Nanobody mutations against a DUF484 protein

A histidine sits in a short loop at one end of an otherwise helical site, where exposed leucines lie between charged residues. The target is a DUF484 domain-containing protein from Cereibacter changlensis, possibly a single domain of it, and the binder is a nanobody (VHH).

Target sequence: MQDNEEIRDRLRSTLGEIPTALLPLIERHQDNLRLLVETLNRAGHPPDVVRESVRDLMAAHENDILAALDGMESK

Starting design: QVQLVESGGGLVQAGGSLRLSCAASGSISRFIVIGWYRQAPGKQRELVAAILSGGSIAYADSVKGRFTISRDNAKNTVYLQMNSLKPGDTAVYYCNLVGFDKSQLEEYWGQGTQVTVSS

Modelled complex:
């Protein structure tokens, strides 16, 4: 699964350029997505549960990114 | 580390009801998947019901309308209300939690509780 480039592309389309301060956060989110999918598949969770769980994690990642952006603007 | 203990299983006649509980030794509010699985002898383990962190609830088709999953975050407990039980519901039922503690993935399964539905 090609998680790192998808997140970077979404940020690039929104921000134009990805702030360097966000790169560690983006990499962590990509690793967590990969681990979640691998774990749920290995445990036998049905595909629709896996898909919806990924959607929920991505929504949490978006909130993390927005909070990080708000912190940068305050400074 | 979270430990899970299922309870509430037993022998019940067809048409009856049971309520399963899964007591967790720690907070369940951080988990992405909170669920119940079951495994009958000679069969693969299958999903029964799951609560996802975004609020969605999934049920196996065979239990829709008869089973209800719920949780009480204050008691760190997951429930499965099982109504209109059928002999085909006979299985060991397991609770399952999947989530992250910081960046570390965590997956927990209980030991299982036996449900036997007699005709």

All structures and binding outcomes here are computed predictions, not measurements. Numbering is sequential along each chain, with no antibody scheme. Mutations are always in the binder, and each trial builds on the best design so far.

Trial 1. F to N at position 100 and E to D at position 107, both in CDR3. F100 lies against the target's N32, L36 and L57, and E107 against its T39. The variant should bind far less tightly than the starting design. No reliable pose emerges. A small polar amide is probably poor cover for leucines, though the shorter acid may also contribute.

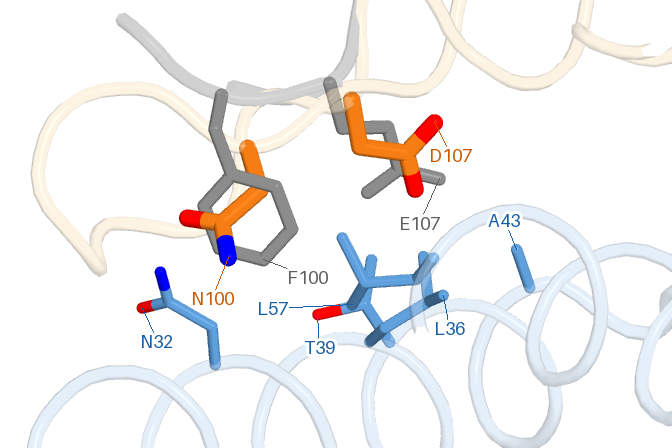
F to N at 100 and E to D at 107, overlaid on the earlier pose near target N32, L36, T39 and L57, with old side chains gray, new ones orange and target residues blue. Only one of the repeated predictions is pictured each time, with dashes for its possible hydrogen bonds; the discussion ignores those that don't recur across predictions.

Trial 2. G to E at position 54, in CDR2, and E to V at position 107. The backbone of G54 hydrogen-bonds to the target's D56, and E107 touches its T39. The pair is notable for a large predicted loss of binding. The model cannot place the variant with confidence. An acid beside the target's D56 may be repelled, but the valine's share is unknown.

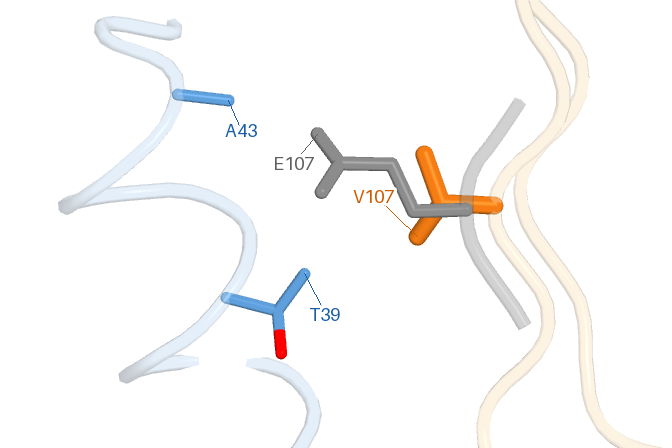
E to V at 107, with target T39 and A43.

Trial 3. L to P at position 52, in CDR2, and S to N at position 103, in CDR3. L52 rests on the target's E52, and S103 on its R28. The predicted effect on binding is unfavorable. The pose is uncertain, so one can only suggest that proline distorts the stretch of CDR2 that bonds to the target's D56.

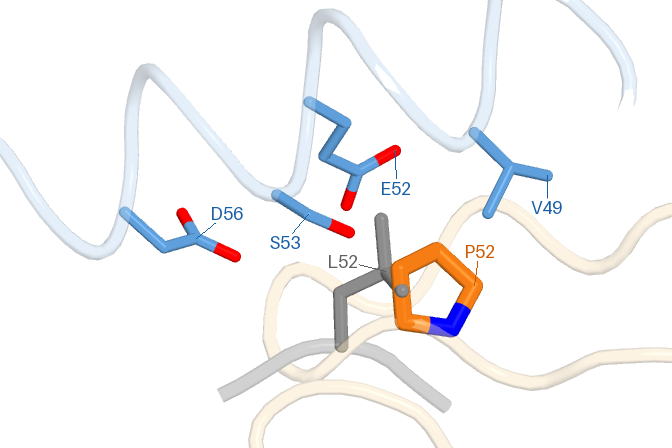
L to P at 52, with target V49, E52, S53 and D56.

Trial 4. I to V at position 32, in CDR1, and L to T at position 52. I32 nestles against the target's L36, S53 and L57, while L52 meets its E52. With these mutations, the binder is expected to bind less readily. There is no dependable structure to inspect. Both mutations remove nonpolar surface, which plausibly loosens the fit.

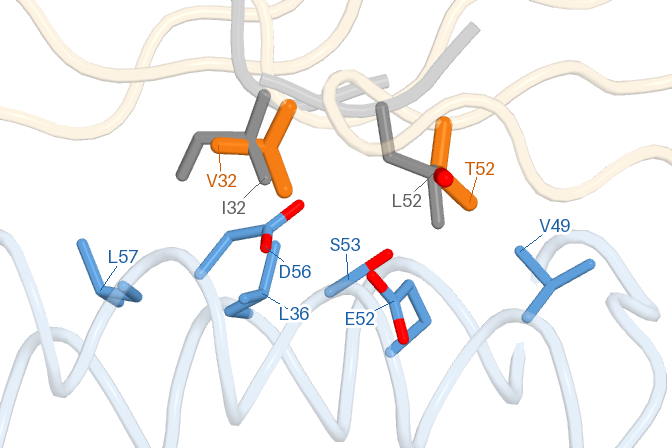
I to V at 32 and L to T at 52, with target L36, E52, S53 and L57.

Trial 5. I to Q at position 32 and E to L at position 107. I32 covers the target's L36, S53 and L57, and E107 reaches its T39. This variant should bind less tightly than the best design so far. Its placement is unresolved. Glutamine may suit the leucines less well than isoleucine, although the other mutation could matter too.

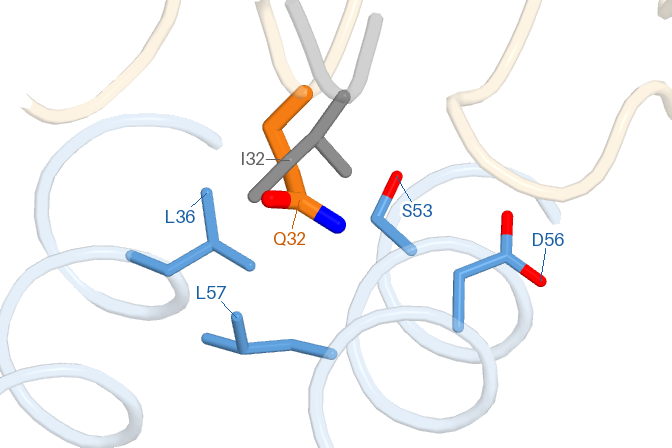
I to Q at 32, with target L36, S53, D56 and L57.

Trial 6. S to G at position 53, in CDR2, and F to L at position 100. The binder's S53 bonds through its backbone to the target's D56, and F100 contacts the target's N32, L36 and L57. The combination impairs predicted binding and yields no trustworthy pose. Leucine keeps position 100 hydrophobic, so a floppier CDR2 is one possible cause.

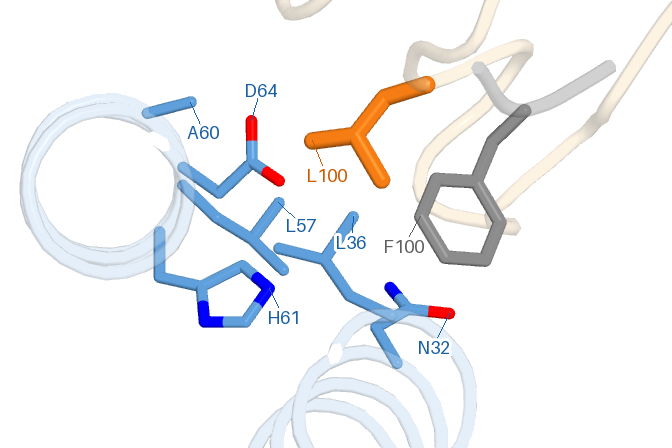
F to L at 100, with target N32, L36 and L57.

Trial 7. F to H at position 100 and S to P at position 103. F100 sits on the target's N32, L36 and L57, and S103 on its R28. The computed effect on binding is strongly unfavorable. No firm pose is found. Histidine offers a more polar ring to the leucines, and proline may bend CDR3 out of shape.

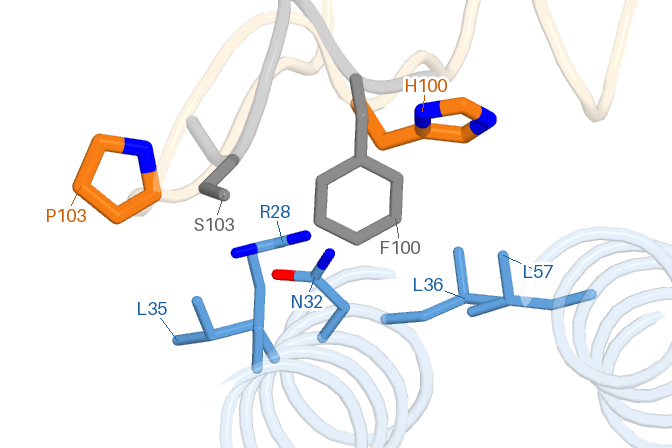
F to H at 100 and S to P at 103, overlaid on the earlier pose near target R28, N32, L36 and L57.

Trial 8. L to S at position 52 and V to A at position 98, in CDR3. L52 touches the target's E52, and V98 its L40. The binder is now predicted to bind much less readily. The complex cannot be modelled reliably, but trimming both hydrophobic side chains would likely leave gaps.

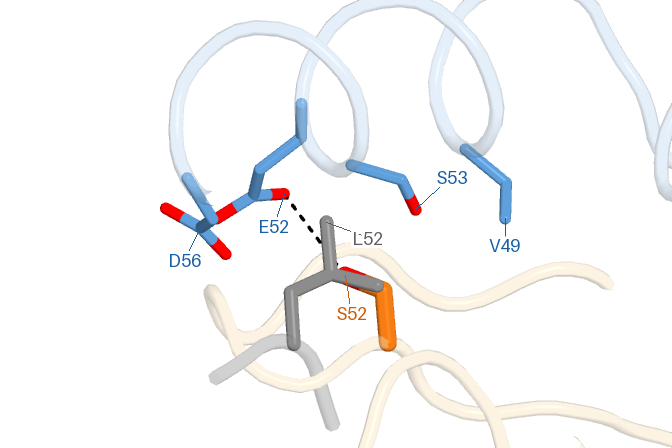
L to S at 52, with target V49, E52, S53 and D56.

Trial 9. L to V at position 52 and V to L at position 98. Again the old side chains meet the target's E52 and L40, respectively. The variant should bind more tightly than the starting design, and both mutations are carried forward. V52 fits against the target's V49, E52 and S53, while L98 spans its T39 and L40. Near the target's loop, binder Y37 gains A43 but stops packing against H45, L47 shifts from P46 to H45, and A58 picks up P46. A compact nonpolar residue at 52 and a longer one at 98 seem to seat the binder better, though neither is tested alone.

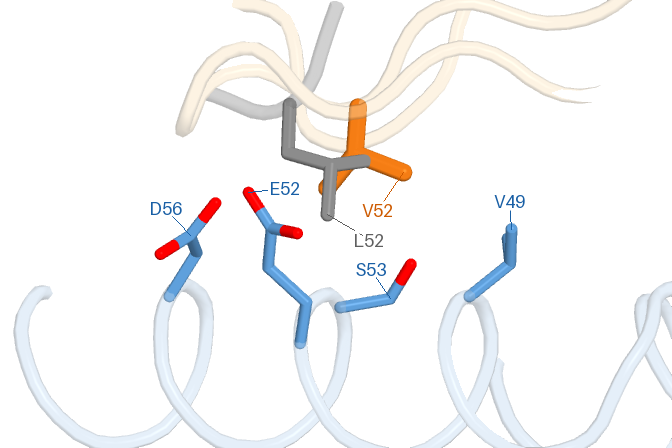
L to V at 52, with target V49, E52, S53 and D56.

Trial 10. S to V at position 53 and S to R at position 103. In the best design so far, binder S53 hydrogen-bonds to the target's D56, while S103 bonds to its D64 and, through the backbone, its N32. This pair severely impairs predicted binding. V53 only grazes D56. R103 keeps the N32 bond and forms a salt bridge with D64, but comes close to the target's R28. The lost hydrogen bond and the neighboring positive charges probably outweigh the bridge.

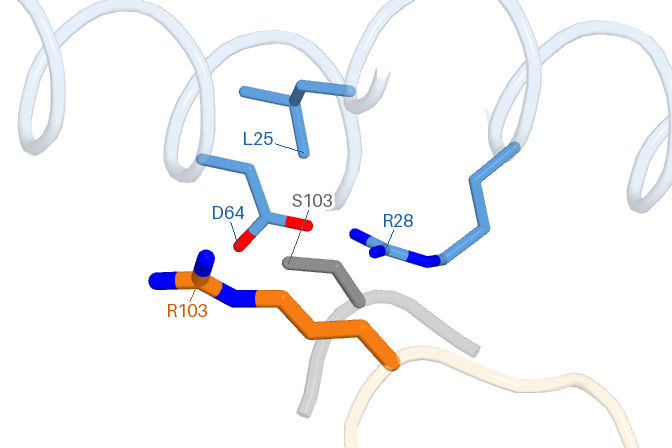
S to R at 103, with target L25, R28 and D64.

Trial 11. G to N at position 54 and S to Y at position 56, both in CDR2. The G54 backbone bonds to the target's D56, and S56 hydrogen-bonds to its E52. The predicted effect is highly unfavorable. N54 bonds to E52 instead, and Y56 lies along the target's D48, V49 and E52, bonding to D48. Binder R30 gains a salt bridge with D56, but V33 loses the target's L40, and V52 its V49. The larger residues appear to displace the binder from its hydrophobic contacts.

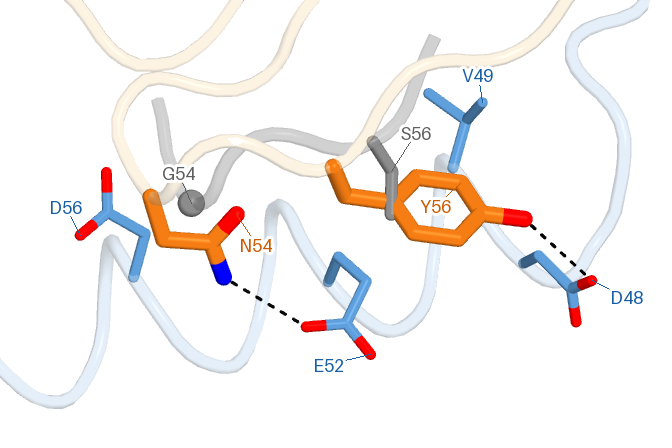
G to N at 54 and S to Y at 56, with target D48, V49, E52 and D56.

Trial 12. G to N at position 54 and S to E at position 103. G54 bonds to the target's D56, and S103 to its N32 and D64. So mutated, the binder should bind far less readily. E103 makes a salt bridge with the target's R28, but the old bonds at both positions disappear, N54 turns to the target's E52, and F100 leaves its A60 and H61. N54 is shared with the previous trial, which makes it a suspect without isolating it.

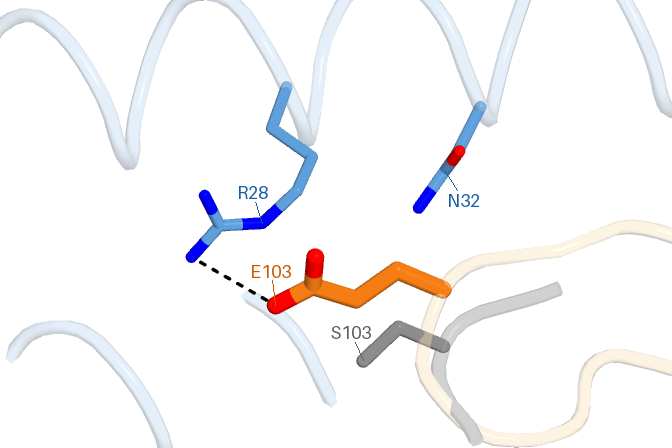
S to E at 103, with the old binder overlaid on the new pose, near target R28 and N32.

Trial 13. I to Y at position 32 and Q to I at position 104, in CDR3. I32 lies against the target's S53 and L57, and Q104 against its R28. The variant should bind much less tightly than the best design so far. No convincing pose results. Tyrosine may be too bulky for the space isoleucine fills.

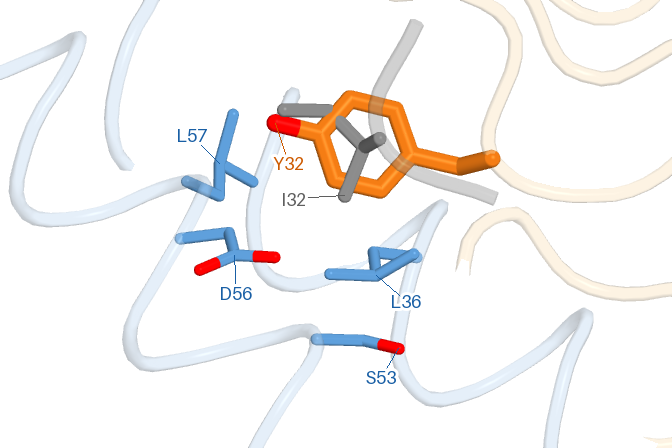
I to Y at 32, with target L36, S53, D56 and L57.

Trial 14. L to Y at position 98 and L to Y at position 105, both in CDR3. L98 covers the target's T39 and L40. L105 touches its N32, L35, L36 and L57, with a backbone bond to N32. The two tyrosines sharply reduce predicted binding. Y98 keeps the same partners, but Y105 retains only L35. The likelier problem is at 105, where a broad ring seems unable to settle among the leucines.

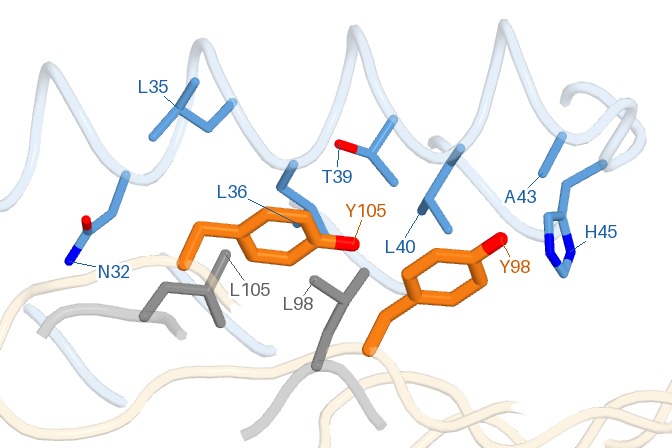
L to Y at 98 and 105, with target N32, L35, L36, T39 and L40.

Trial 15. S to G at position 56 and L to G at position 105. S56 hydrogen-bonds to the target's E52, and L105 sits among its N32, L35, L36 and L57. The modelled effect on binding is very unfavorable. The pose is left in doubt. Losing both a hydroxyl and a well-packed leucine would plausibly loosen CDR2 and CDR3 together.

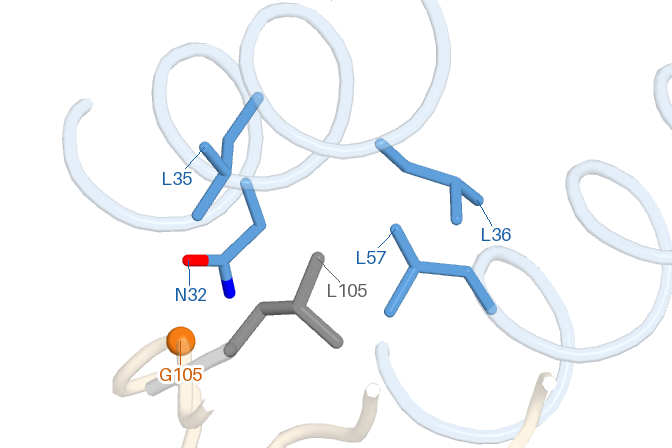
L to G at 105, with target N32, L35, L36 and L57.

Trial 16. S to D at position 53 and G to R at position 55, in CDR2. Binder S53 bonds to the target's D56, and the G55 backbone to its E52. The binder is now expected to bind far less readily, and it finds no clear pose. Aspartate would face a like charge, and arginine may strain a turn that suits glycine.

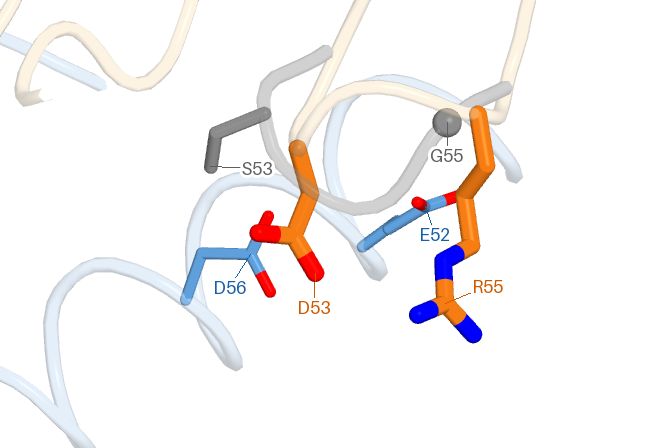
S to D at 53 and G to R at 55, overlaid on the earlier pose near target E52 and D56.

Trial 17. A to Y at position 58, in CDR2, and F to L at position 100. A58 touches the target's P46, and F100 its L57, A60 and H61. The variant should bind more tightly than the best design so far, and both mutations are kept. Y58 rests on P46, while L100 contacts only L57. Aromatic rings pack well against proline, which may explain the gain. L100 also appears in trial 6, with a different partner and background, so it looks tolerated but not necessarily helpful.

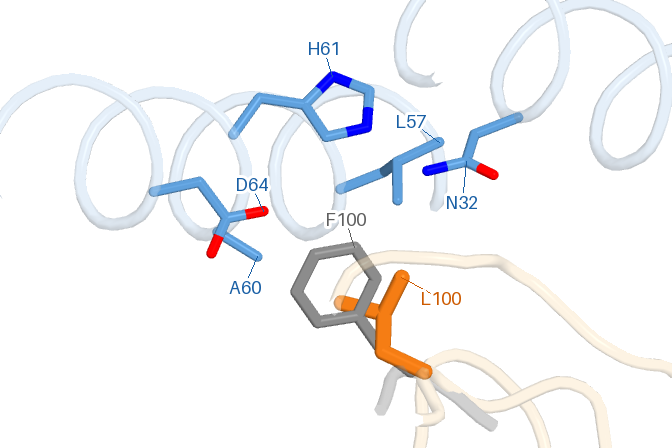
F to L at 100, with target L57, A60 and H61.

Trial 18. S to D at position 103 and Q to R at position 104. S103 bonds to the target's N32 and D64, and Q104 leans on its R28. The pair improves predicted binding and is carried forward. D103 forms a salt bridge with R28, touches the target's L25 and keeps the backbone bond to N32, which E103 does not. Binder R30 gains a salt bridge with D64. These charge pairs may account for the gain. R104 lies against the like-charged R28, so its contacts suggest no clear benefit.

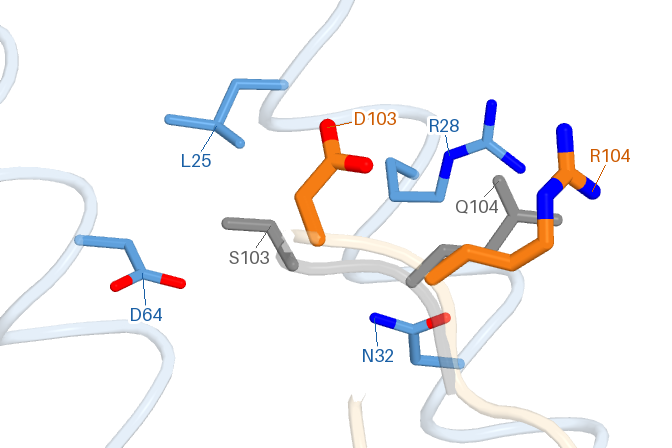
S to D at 103 and Q to R at 104, with target L25, R28, N32 and D64.

The best design overall combines the mutations of trials 9, 17 and 18. It has a confidently modelled interface and is predicted to bind far better than the start.

Final design: QVQLVESGGGLVQAGGSLRLSCAASGSISRFIVIGWYRQAPGKQRELVAAIVSGGSIYYADSVKGRFTISRDNAKNTVYLQMNSLKPGDTAVYYCNLLGLDKDRLEEYWGQGTQVTVSS

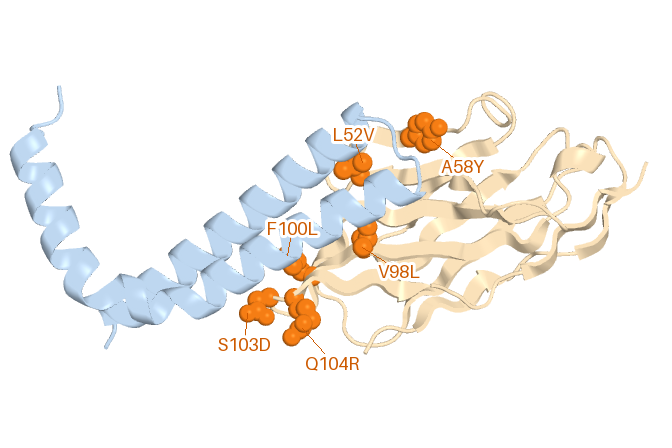
The whole final complex, with the target pale blue, the binder pale orange and the side chains that differ from the start as orange spheres.

Every trial pairs mutations, so preferences at single positions are inferences. The predictions favor aliphatic side chains over the target's hydrophobic patch: binder I32 on L36 and L57, V33 and L98 on L40, L100 on L57, and L105 on L35 and L36. At the target's loop, they favor a design with binder Y37 bonded to H45 and Y58 against P46 and V49, with a compact V52 nearby.

The target's acidic E52 and D56 seem best served by small CDR2 residues that hydrogen-bond to them, with serine at 53 and 56 and glycine at 54 and 55. At the other end of the site, the favored design pairs binder D103 with the target's R28, and binder R30 with its D64.

The predictions argue against polar residues at binder positions 32, 52 and 100, tyrosine at 32 or 105, glycine at 105, and bulk or acids in the CDR2 turn. They also caution against counting on a new salt bridge when it costs existing hydrogen bonds and packing.